Biochemist: The target is bacterial small ribosomal subunit protein bS20: MATHKSALKRHRQNLKRRERNRQVKGGIRKGAKRVRMAVEAGDIELAQEWLAITIKRLDKAAEKGVIHKNNAARRKSRLTRLVNQAAAAQAQ

The starting antibody Fv, numbered sequentially along each chain, is: VH: QVQLVESGGGVVRPGRSLRLSCAASGFSLKNRTMNWVRQAPGKGLEWVAYINYDGSEKYYRDSVKGRFTISRDDSKNTLYLQMNSLRTEDTAVYYCARSRPHDIGGGELAEALDVWGLGTTVTVSS VL: DIVMTQSPLSLSVTPGEPASISCRSSQSLVASSGTNLLDWYLQKPGHSPQLLIYLASNRFSGVPDRFSGSGSGTEYTLKISRVEAEDVGVYYCMQTLQFPWTFGQGTKLEIK

Predicted starting complex, target first:
Amino acid sequence: MATHKSALKRHRQNLKRRERNRQVKGGIRKGAKRVRMAVEAGDIELAQEWLAITIKRLDKAAEKGVIHKNNAARRKSRLTRLVNQAAAAQAQ
Amino acid sequence: QVQLVESGGGVVRPGRSLRLSCAASGFSLKNRTMNWVRQAPGKGLEWVAYINYDGSEKYYRDSVKGRFTISRDDSKNTLYLQMNSLRTEDTAVYYCARSRPHDIGGGELAEALDVWGLGTTVTVSS
Amino acid sequence: DIVMTQSPLSLSVTPGEPASISCRSSQSLVASSGTNLLDWYLQKPGHSPQLLIYLASNRFSGVPDRFSGSGSGTEYTLKISRVEAEDVGVYYCMQTLQFPWTFGQGTKLEIK
Repeated sequence: MATHKSALKRHRQNLKRRERNRQVKGGIRKGAKRVRMAVEAGDIELAQEWLAITIKRLDKAAEKGVIHKNNAARRKSRLTRLVNQAAAAQAQ
Repeated sequence: QVQLVESGGGVVRPGRSLRLSCAASGFSLKNRTMNWVRQAPGKGLEWVAYINYDGSEKYYRDSVKGRFTISRDDSKNTLYLQMNSLRTEDTAVYYCARSRPHDIGGGELAEALDVWGLGTTVTVSS
Repeated sequence: DIVMTQSPLSLSVTPGEPASISCRSSQSLVASSGTNLLDWYLQKPGHSPQLLIYLASNRFSGVPDRFSGSGSGTEYTLKISRVEAEDVGVYYCMQTLQFPWTFGQGTKLEIK
């Protein structure tokens, strides 16, 4: 009886965690898309704004264990490089 | 230099139409959420209309809904406000304004109006 | 509609002295995330409005640090620690919690 209730509680908590993780990952994906869209349009200021938003989301996700910290660091580095390269190209 | 310049204002009688334009320079209008804000003579600021970054969402204050249409042409880097059935209470300086997004947590965004145009004057009088 | 009420509507200040402008909303401006969706704008004489403060307390880029915002819920304050001649104009608060976005009536700041 207690073992069955404990298993049900763990199952419900796992379902809630999966759903929250999906929403967090979705927010990261949307942010990264907005960075790329702004870069494509040549709007470096907007790209920098969406980069800052997306970095904050990646840091939060790593802190909460939604993604590994090494994954977050790699994604942050890639997006930052994309924006910096676009900014440098526009300055030429 | 980031700049917004409105045009198309003028003096018209009630019931007539005007189309305002807002030309963006120094940045691409594409991917930017945009607004119209007006200011009646001697009065405060009044938000009028909103169009999101891809044009899929538009919002209006109730007093202009059905009469005004906000639109965008990103290939011309221009925002528009079509104003039909104008009334004397629509008399104002009309500003276009660019939204700047910022994260407020929980996957939510807020917007502030970080770039404003010079304004164009609309006078509706009989 | 959310009604935004500013006080005072007019303020006359000696240069170098502080100024304080209040903004009250007819309902809470707190988003579900806990953030206050209240911005401050300045319209200098003969000019378009400019953003000063966003999310109640964040200074926009290029805004002098003598400007500060505070408050939560339904009550917000803009403070200028030492008023300068360039601060003359009309100050507006604005809520962005829900459409229609609404401004306060404005507070005119003048130099004595």

All structures and effects of sequence changes here are computed predictions, not measurements.

The first trial makes heavy-chain S28G and D103Y. What is the expected effect on binding?

Structural biologist: Binding is expected to improve, so this becomes the template, the best design so far. Heavy-chain Tyr103 gives up the aspartate's salt bridge to target Arg57 but lies against Ile53, Lys56 and Arg57, whose hydrocarbon portions may suit a ring. Heavy-chain position 28 only grazes the target either way, though neither replacement is tested alone.

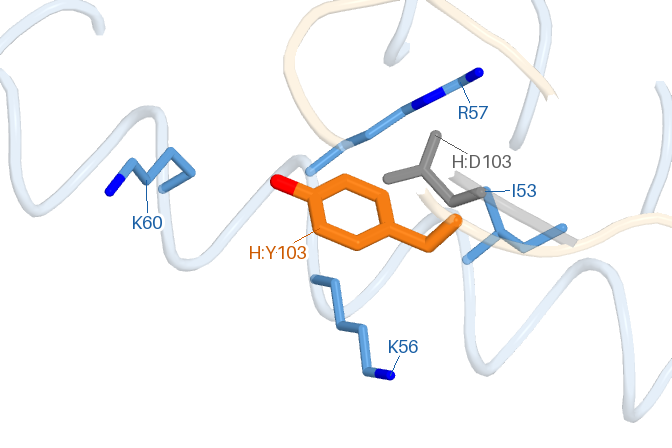
Heavy-chain D103Y, with the old side chain gray, the new one orange, and target Ile53, Lys56, Arg57 and Lys60 blue. The close-ups each come from a single predicted structure, whose polar contacts are dashed; the text goes by what most predictions agree on, which may be fewer bonds.

Biochemist: Is the variant with heavy-chain Y53Q, P101F and Y103E worse at binding than the template?

Structural biologist: Yes, it is predicted to be worse. Heavy-chain Gln53 loses the tyrosine's packing against target Arg34 and Met37. Heavy-chain Phe101 gains a backbone hydrogen bond to target Glu49 but loses Leu46 and Ile53. Heavy-chain Glu103 restores the salt bridge to target Arg57, apparently too little to offset the lost packing.

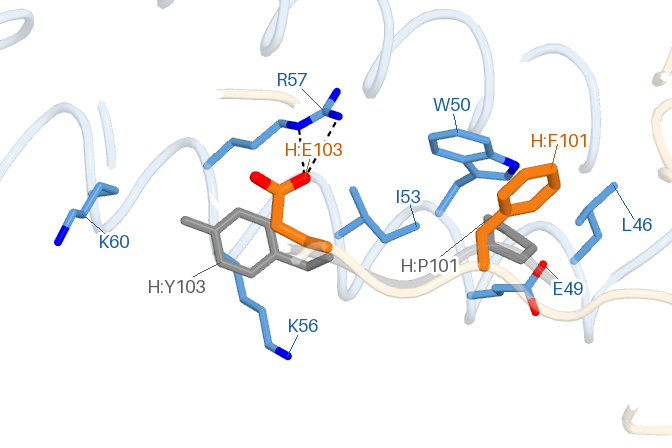
Heavy-chain Y103E and P101F, with target Leu46, Glu49, Trp50, Ile53, Lys56 and Arg57.

Biochemist: Do heavy-chain R32Q, G107D and L109R make the association less stable?

Structural biologist: Yes, far less stable in the prediction, with no reliable placement of the antibody. In the template, heavy-chain Arg32 forms salt bridges with target Asp43, Glu45 and Glu49, which neutral glutamine cannot do. The other replacements put charges where heavy-chain Leu109 meets target Trp50 and the heavy-chain Gly107 backbone bonds to target Arg57. Any of these could contribute.

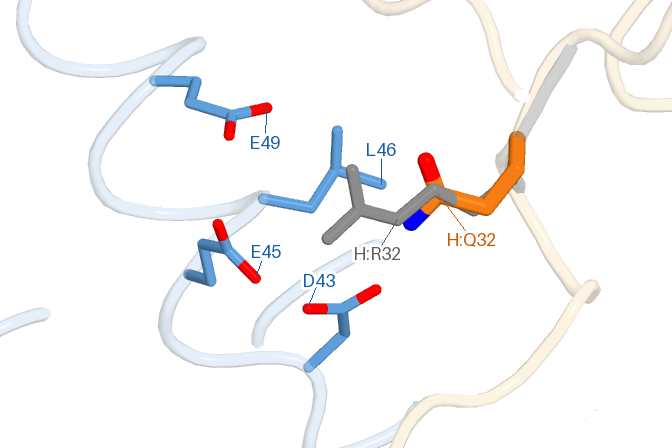
Heavy-chain R32Q, overlaid on the template's pose, with target Asp43, Glu45, Leu46 and Glu49.

Biochemist: With heavy-chain Y53W and P101W, is the antibody a stronger or a weaker binder?

Structural biologist: A much weaker one, as modelled. Heavy-chain Trp53 keeps target Met37 but loses Arg34, while heavy-chain Trp101 keeps target Trp50 but loses Leu46 and Ile53. The larger rings reach less of the surface, suggesting a poor fit.

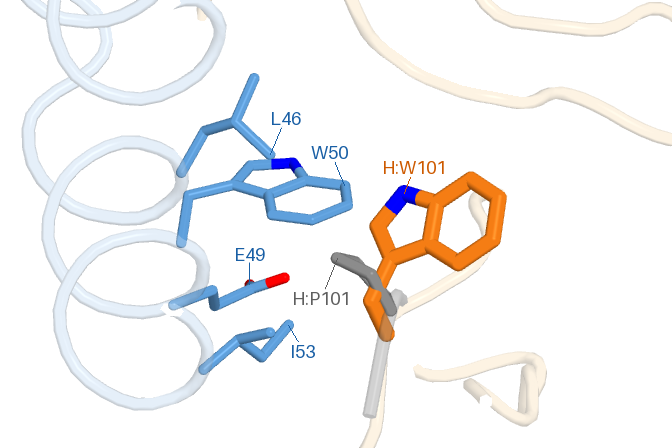
Heavy-chain P101W, with target Leu46, Glu49, Trp50 and Ile53.

Biochemist: Would a variant with heavy-chain R100K, G106K and E108D be preferred over the template?

Structural biologist: No, the template is predicted to bind better. Heavy-chain Arg100 pairs with target Glu45 and Glu49, whereas lysine holds only Glu49, perhaps because its charged tip is narrower. The backbone hydrogen bond from heavy-chain position 108 to target Arg57 also goes, as does heavy-chain Pro101's contact with target Trp50. Heavy-chain Lys106 finds no lasting partner.

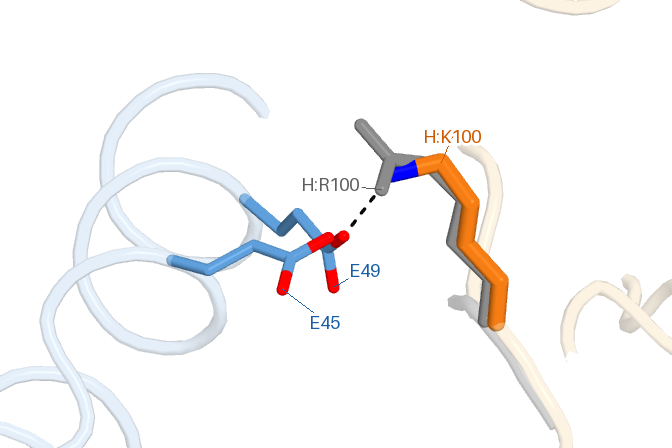
Heavy-chain R100K, with target Glu45 and Glu49.

Biochemist: Would heavy-chain G28S, R98H and P101I leave binding unaffected?

Structural biologist: No, predicted binding rises, and this becomes the template. Heavy-chain His98 trades the arginine's salt bridge with target Glu45 for a hydrogen bond to Glu49. Heavy-chain Ile101 leaves target Leu46 and Trp50, rests against Glu49 and Ile53, and bonds to Glu49 through its backbone. The restored heavy-chain Ser28 makes no lasting contact.

The antibody also shifts: heavy-chain Asn31 leaves target Met37 and joins heavy-chain Tyr53 against target Trp50, while heavy-chain Arg32 releases target Glu45. The new seating may explain the gain, but no single replacement can be credited.

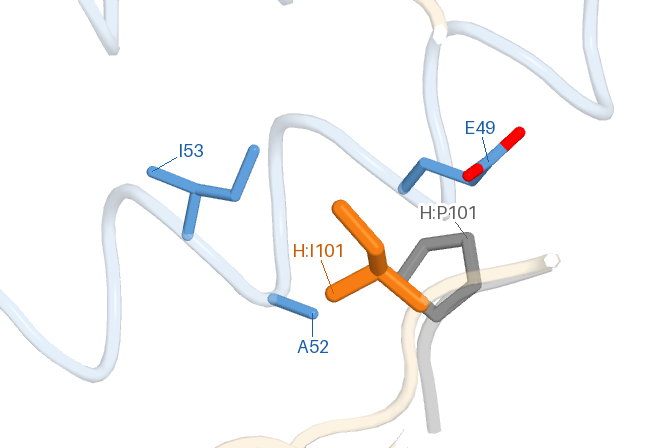
Heavy-chain P101I, with the earlier binder overlaid on the new pose, beside target Glu49, Ala52 and Ile53.

Biochemist: What should heavy-chain N31D, R32K and R100K do to binding?

Structural biologist: They are expected to diminish it greatly, and no dependable complex emerges. In the template, heavy-chain Asn31 contacts target Trp50, heavy-chain Arg32 bridges target Asp43 and Glu49, and heavy-chain Arg100 hydrogen-bonds to target Gln48. Lysine keeps the charge but may not reproduce arginine's bonding geometry, and aspartate adds negative charge near an acidic patch.

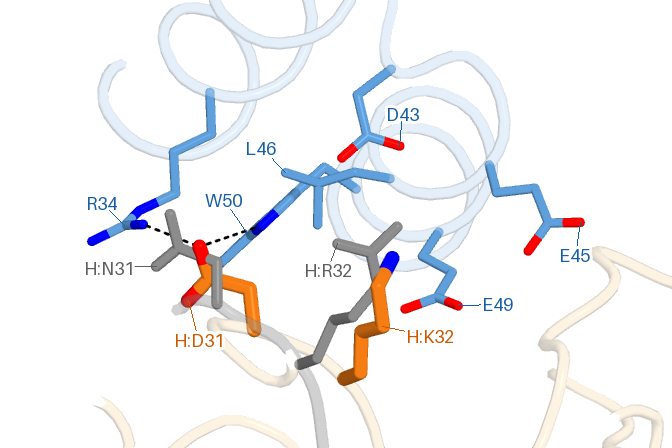
Heavy-chain N31D and R32K, with target Arg34, Asp43, Glu45, Leu46, Glu49 and Trp50.

Biochemist: Does the variant with heavy-chain N31Y and A112T bind worse than the template?

Structural biologist: No, their computed binding is comparable, and the template stays. Heavy-chain Tyr31 keeps the asparagine's contacts with target Trp50 and adds packing against Arg34. However, heavy-chain Tyr53 loses target Ile53, possibly cancelling that gain. Heavy-chain position 112 has no consistent contact before or after.

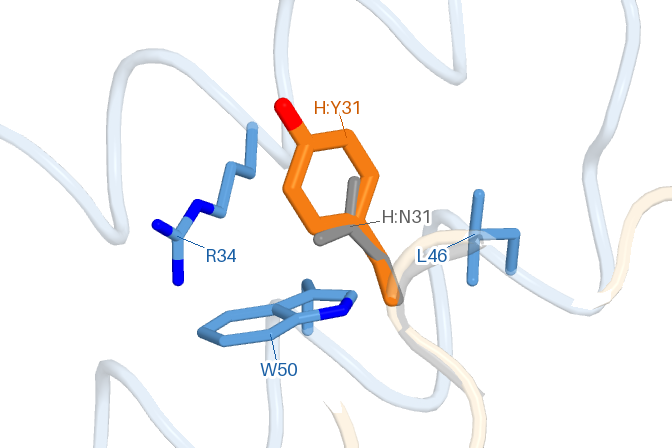
Heavy-chain N31Y, with target Arg34, Leu46 and Trp50.

Biochemist: Do heavy-chain Y53T and S99V destabilize the association?

Structural biologist: Yes, the predicted loss is large, and the binding position becomes uncertain. Heavy-chain Tyr53 lies against target Trp50 and Ile53 and hydrogen-bonds to Arg57, a span probably beyond threonine's reach. Heavy-chain Ser99 only brushes target Glu49, but a branched valine could disturb its loop.

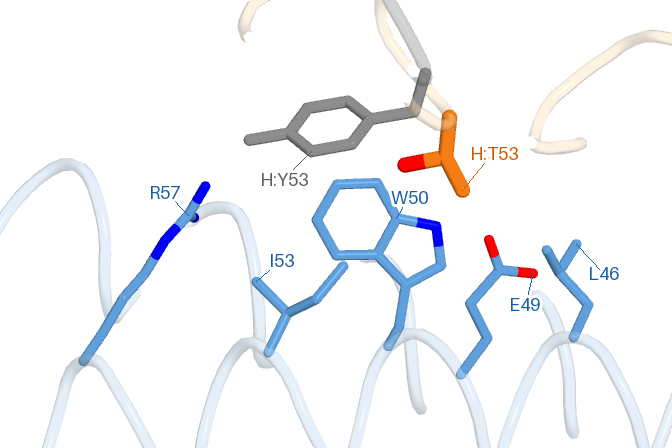
Heavy-chain Y53T, with target Trp50, Ile53 and Arg57.

Biochemist: Which better describes the variant with heavy-chain H98R, S99A and A112T, stronger or weaker?

Structural biologist: Far weaker, by prediction, with no trustworthy pose. Heavy-chain His98's hydrogen bond to target Glu49 may matter, since heavy-chain Ser99 and Ala112 have little or no target contact. Arginine is accommodated at position 98 in earlier templates, so any penalty from it presumably depends on the altered loop or shifted pose.

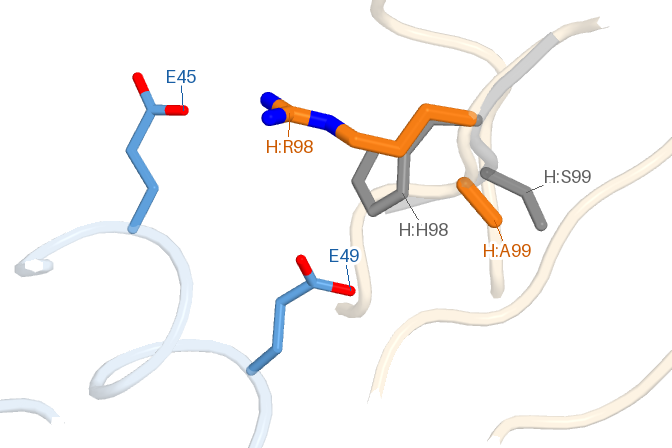
Heavy-chain H98R and S99A, overlaid on the template's pose, with target Glu45 and Glu49.

Biochemist: Would heavy-chain N31F, R100Y and E108Y be preferred for engaging the target?

Structural biologist: No, the template is expected to bind far better, and the variant cannot be placed with confidence. Heavy-chain Arg100 bonds to target Gln48 and lies against Glu49, so removing its charge is a plausible cause. Heavy-chain position 31, beside target Trp50, tolerates a similar ring in tyrosine, and heavy-chain Glu108 only skims target Lys56, but neither replacement can be cleared.

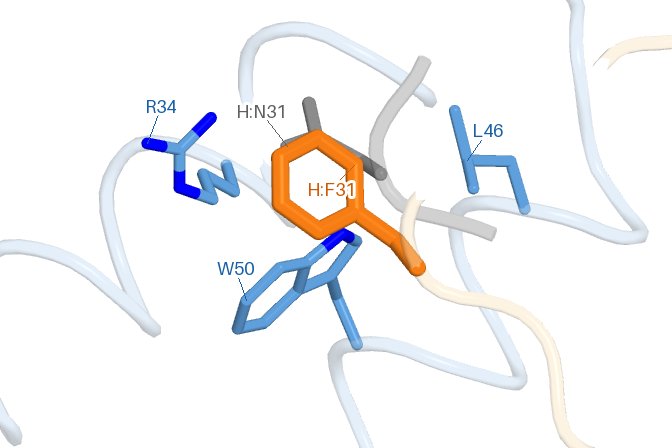
Heavy-chain N31F, with target Arg34, Leu46 and Trp50.

Biochemist: Is it true that heavy-chain K30A and N31Y would leave binding unaffected?

Structural biologist: Yes, modelled binding is essentially unchanged, so neither is kept. Heavy-chain position 30 grazes target Leu46 with either side chain. Heavy-chain Tyr31 again adds target Arg34 while holding Trp50, without an evident net benefit.

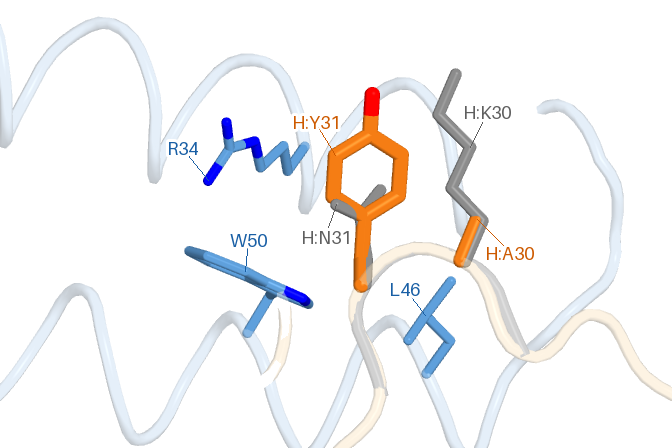
Heavy-chain N31Y and K30A, with target Arg34, Leu46 and Trp50.

Biochemist: What is the expected effect of heavy-chain N31Y and H102R with light-chain A31S?

Structural biologist: They are expected to enhance binding, and all three enter the template. Heavy-chain Tyr31 adds the same contact with target Arg34, yet its two earlier trials show no gain. Heavy-chain position 102 still only brushes target Ala52, and light-chain position 31 has no lasting contact either way. The contacts do not explain why this combination does better.

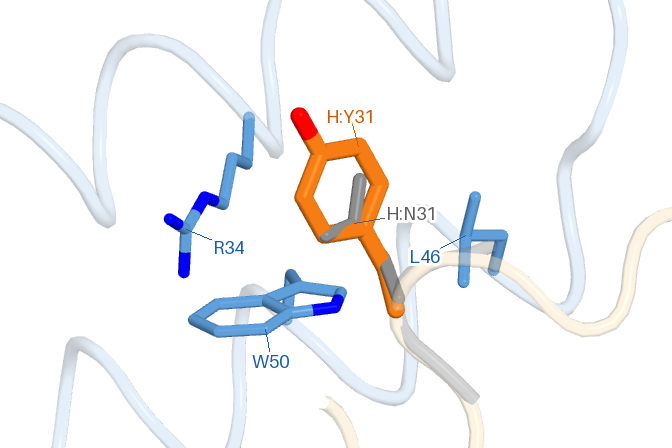
Heavy-chain N31Y, with target Arg34, Leu46 and Trp50.

Biochemist: Do heavy-chain Y31H and Y103Q make the association less stable?

Structural biologist: Yes, computed stability falls sharply, leaving no well-defined pose. Heavy-chain Tyr103 now lies across target Ala52, Ile55 and Lys56 and hydrogen-bonds to Asp59, a surface glutamine probably cannot cover. Histidine may also fill less of heavy-chain Tyr31's place against target Arg34 and Trp50.

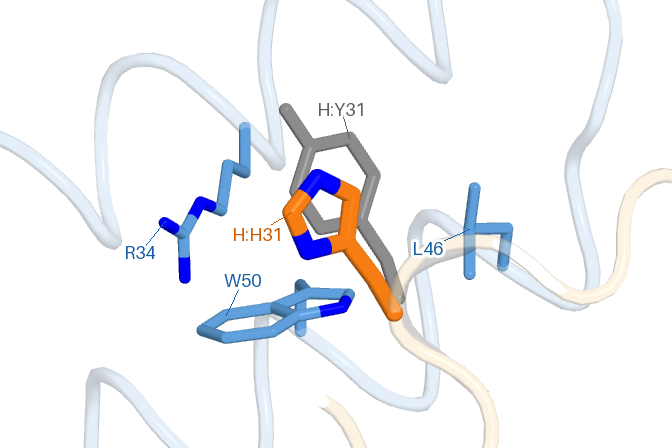
Heavy-chain Y31H, overlaid on the template's pose, with target Arg34, Leu46 and Trp50.

Biochemist: Is the variant with heavy-chain Y31N and Y103D worse at binding than the template?

Structural biologist: Yes, it is predicted to be far worse, again without a reliable placement. Both replacements restore starting residues. Heavy-chain Asn31 contacts target Trp50 in the previous template, so suspicion falls more on heavy-chain Asp103, which removes the ring and could bring negative charge near target Asp59. The trial does not separate them.

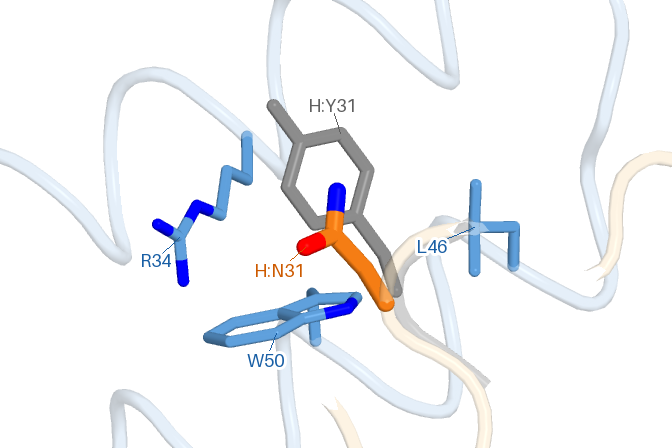
Heavy-chain Y31N, overlaid on the template's pose, with target Arg34, Leu46 and Trp50.

Biochemist: Which design is best overall?

Structural biologist: The one carrying heavy-chain N31Y, R98H, P101I, H102R and D103Y with light-chain A31S. It is predicted to bind far better than the start, with a confidently modelled interface. Its sequence is: VH: QVQLVESGGGVVRPGRSLRLSCAASGFSLKYRTMNWVRQAPGKGLEWVAYINYDGSEKYYRDSVKGRFTISRDDSKNTLYLQMNSLRTEDTAVYYCAHSRIRYIGGGELAEALDVWGLGTTVTVSS VL: DIVMTQSPLSLSVTPGEPASISCRSSQSLVSSSGTNLLDWYLQKPGHSPQLLIYLASNRFSGVPDRFSGSGSGTEYTLKISRVEAEDVGVYYCMQTLQFPWTFGQGTKLEIK

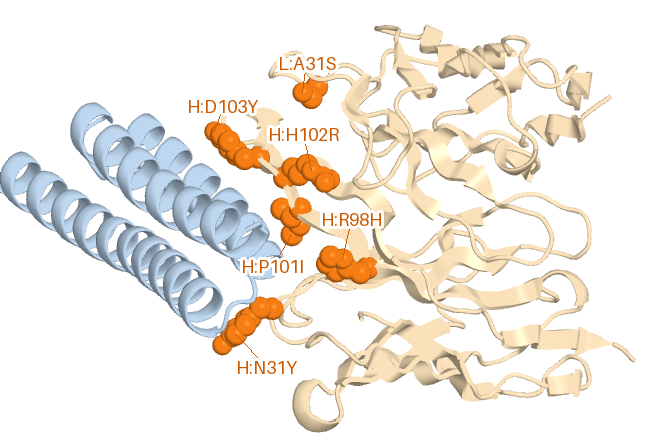
The final complex, with the target pale blue, the binder pale orange and side chains that differ from the start as orange spheres.

Biochemist: What does this target want from a binder?

Structural biologist: The predictions favor heavy-chain loops that combine polar contacts to the target's acidic patch with packing along its helical surface. At the patch, they favor heavy-chain Arg32 for target Asp43 and Glu49, heavy-chain His98 for target Glu49, and heavy-chain Arg100 for target Glu45, Gln48 and Glu49.

Along the helices they favor tyrosines, which can both pack and hydrogen-bond: heavy-chain Tyr31 at target Arg34 and Trp50, heavy-chain Tyr53 at target Trp50, Ile53 and Arg57, and heavy-chain Tyr103 at target Ala52, Ile55, Lys56 and Asp59. The aliphatic heavy-chain Ile101 and Leu109 cover target Ile53.

On the heavy chain, they disfavor bulky aromatics at 101, replacing Arg32, Tyr53 or Arg100, and acidic or amide side chains at 103. Each preference is inferred from replacements made in combination, and may depend on how the antibody sits.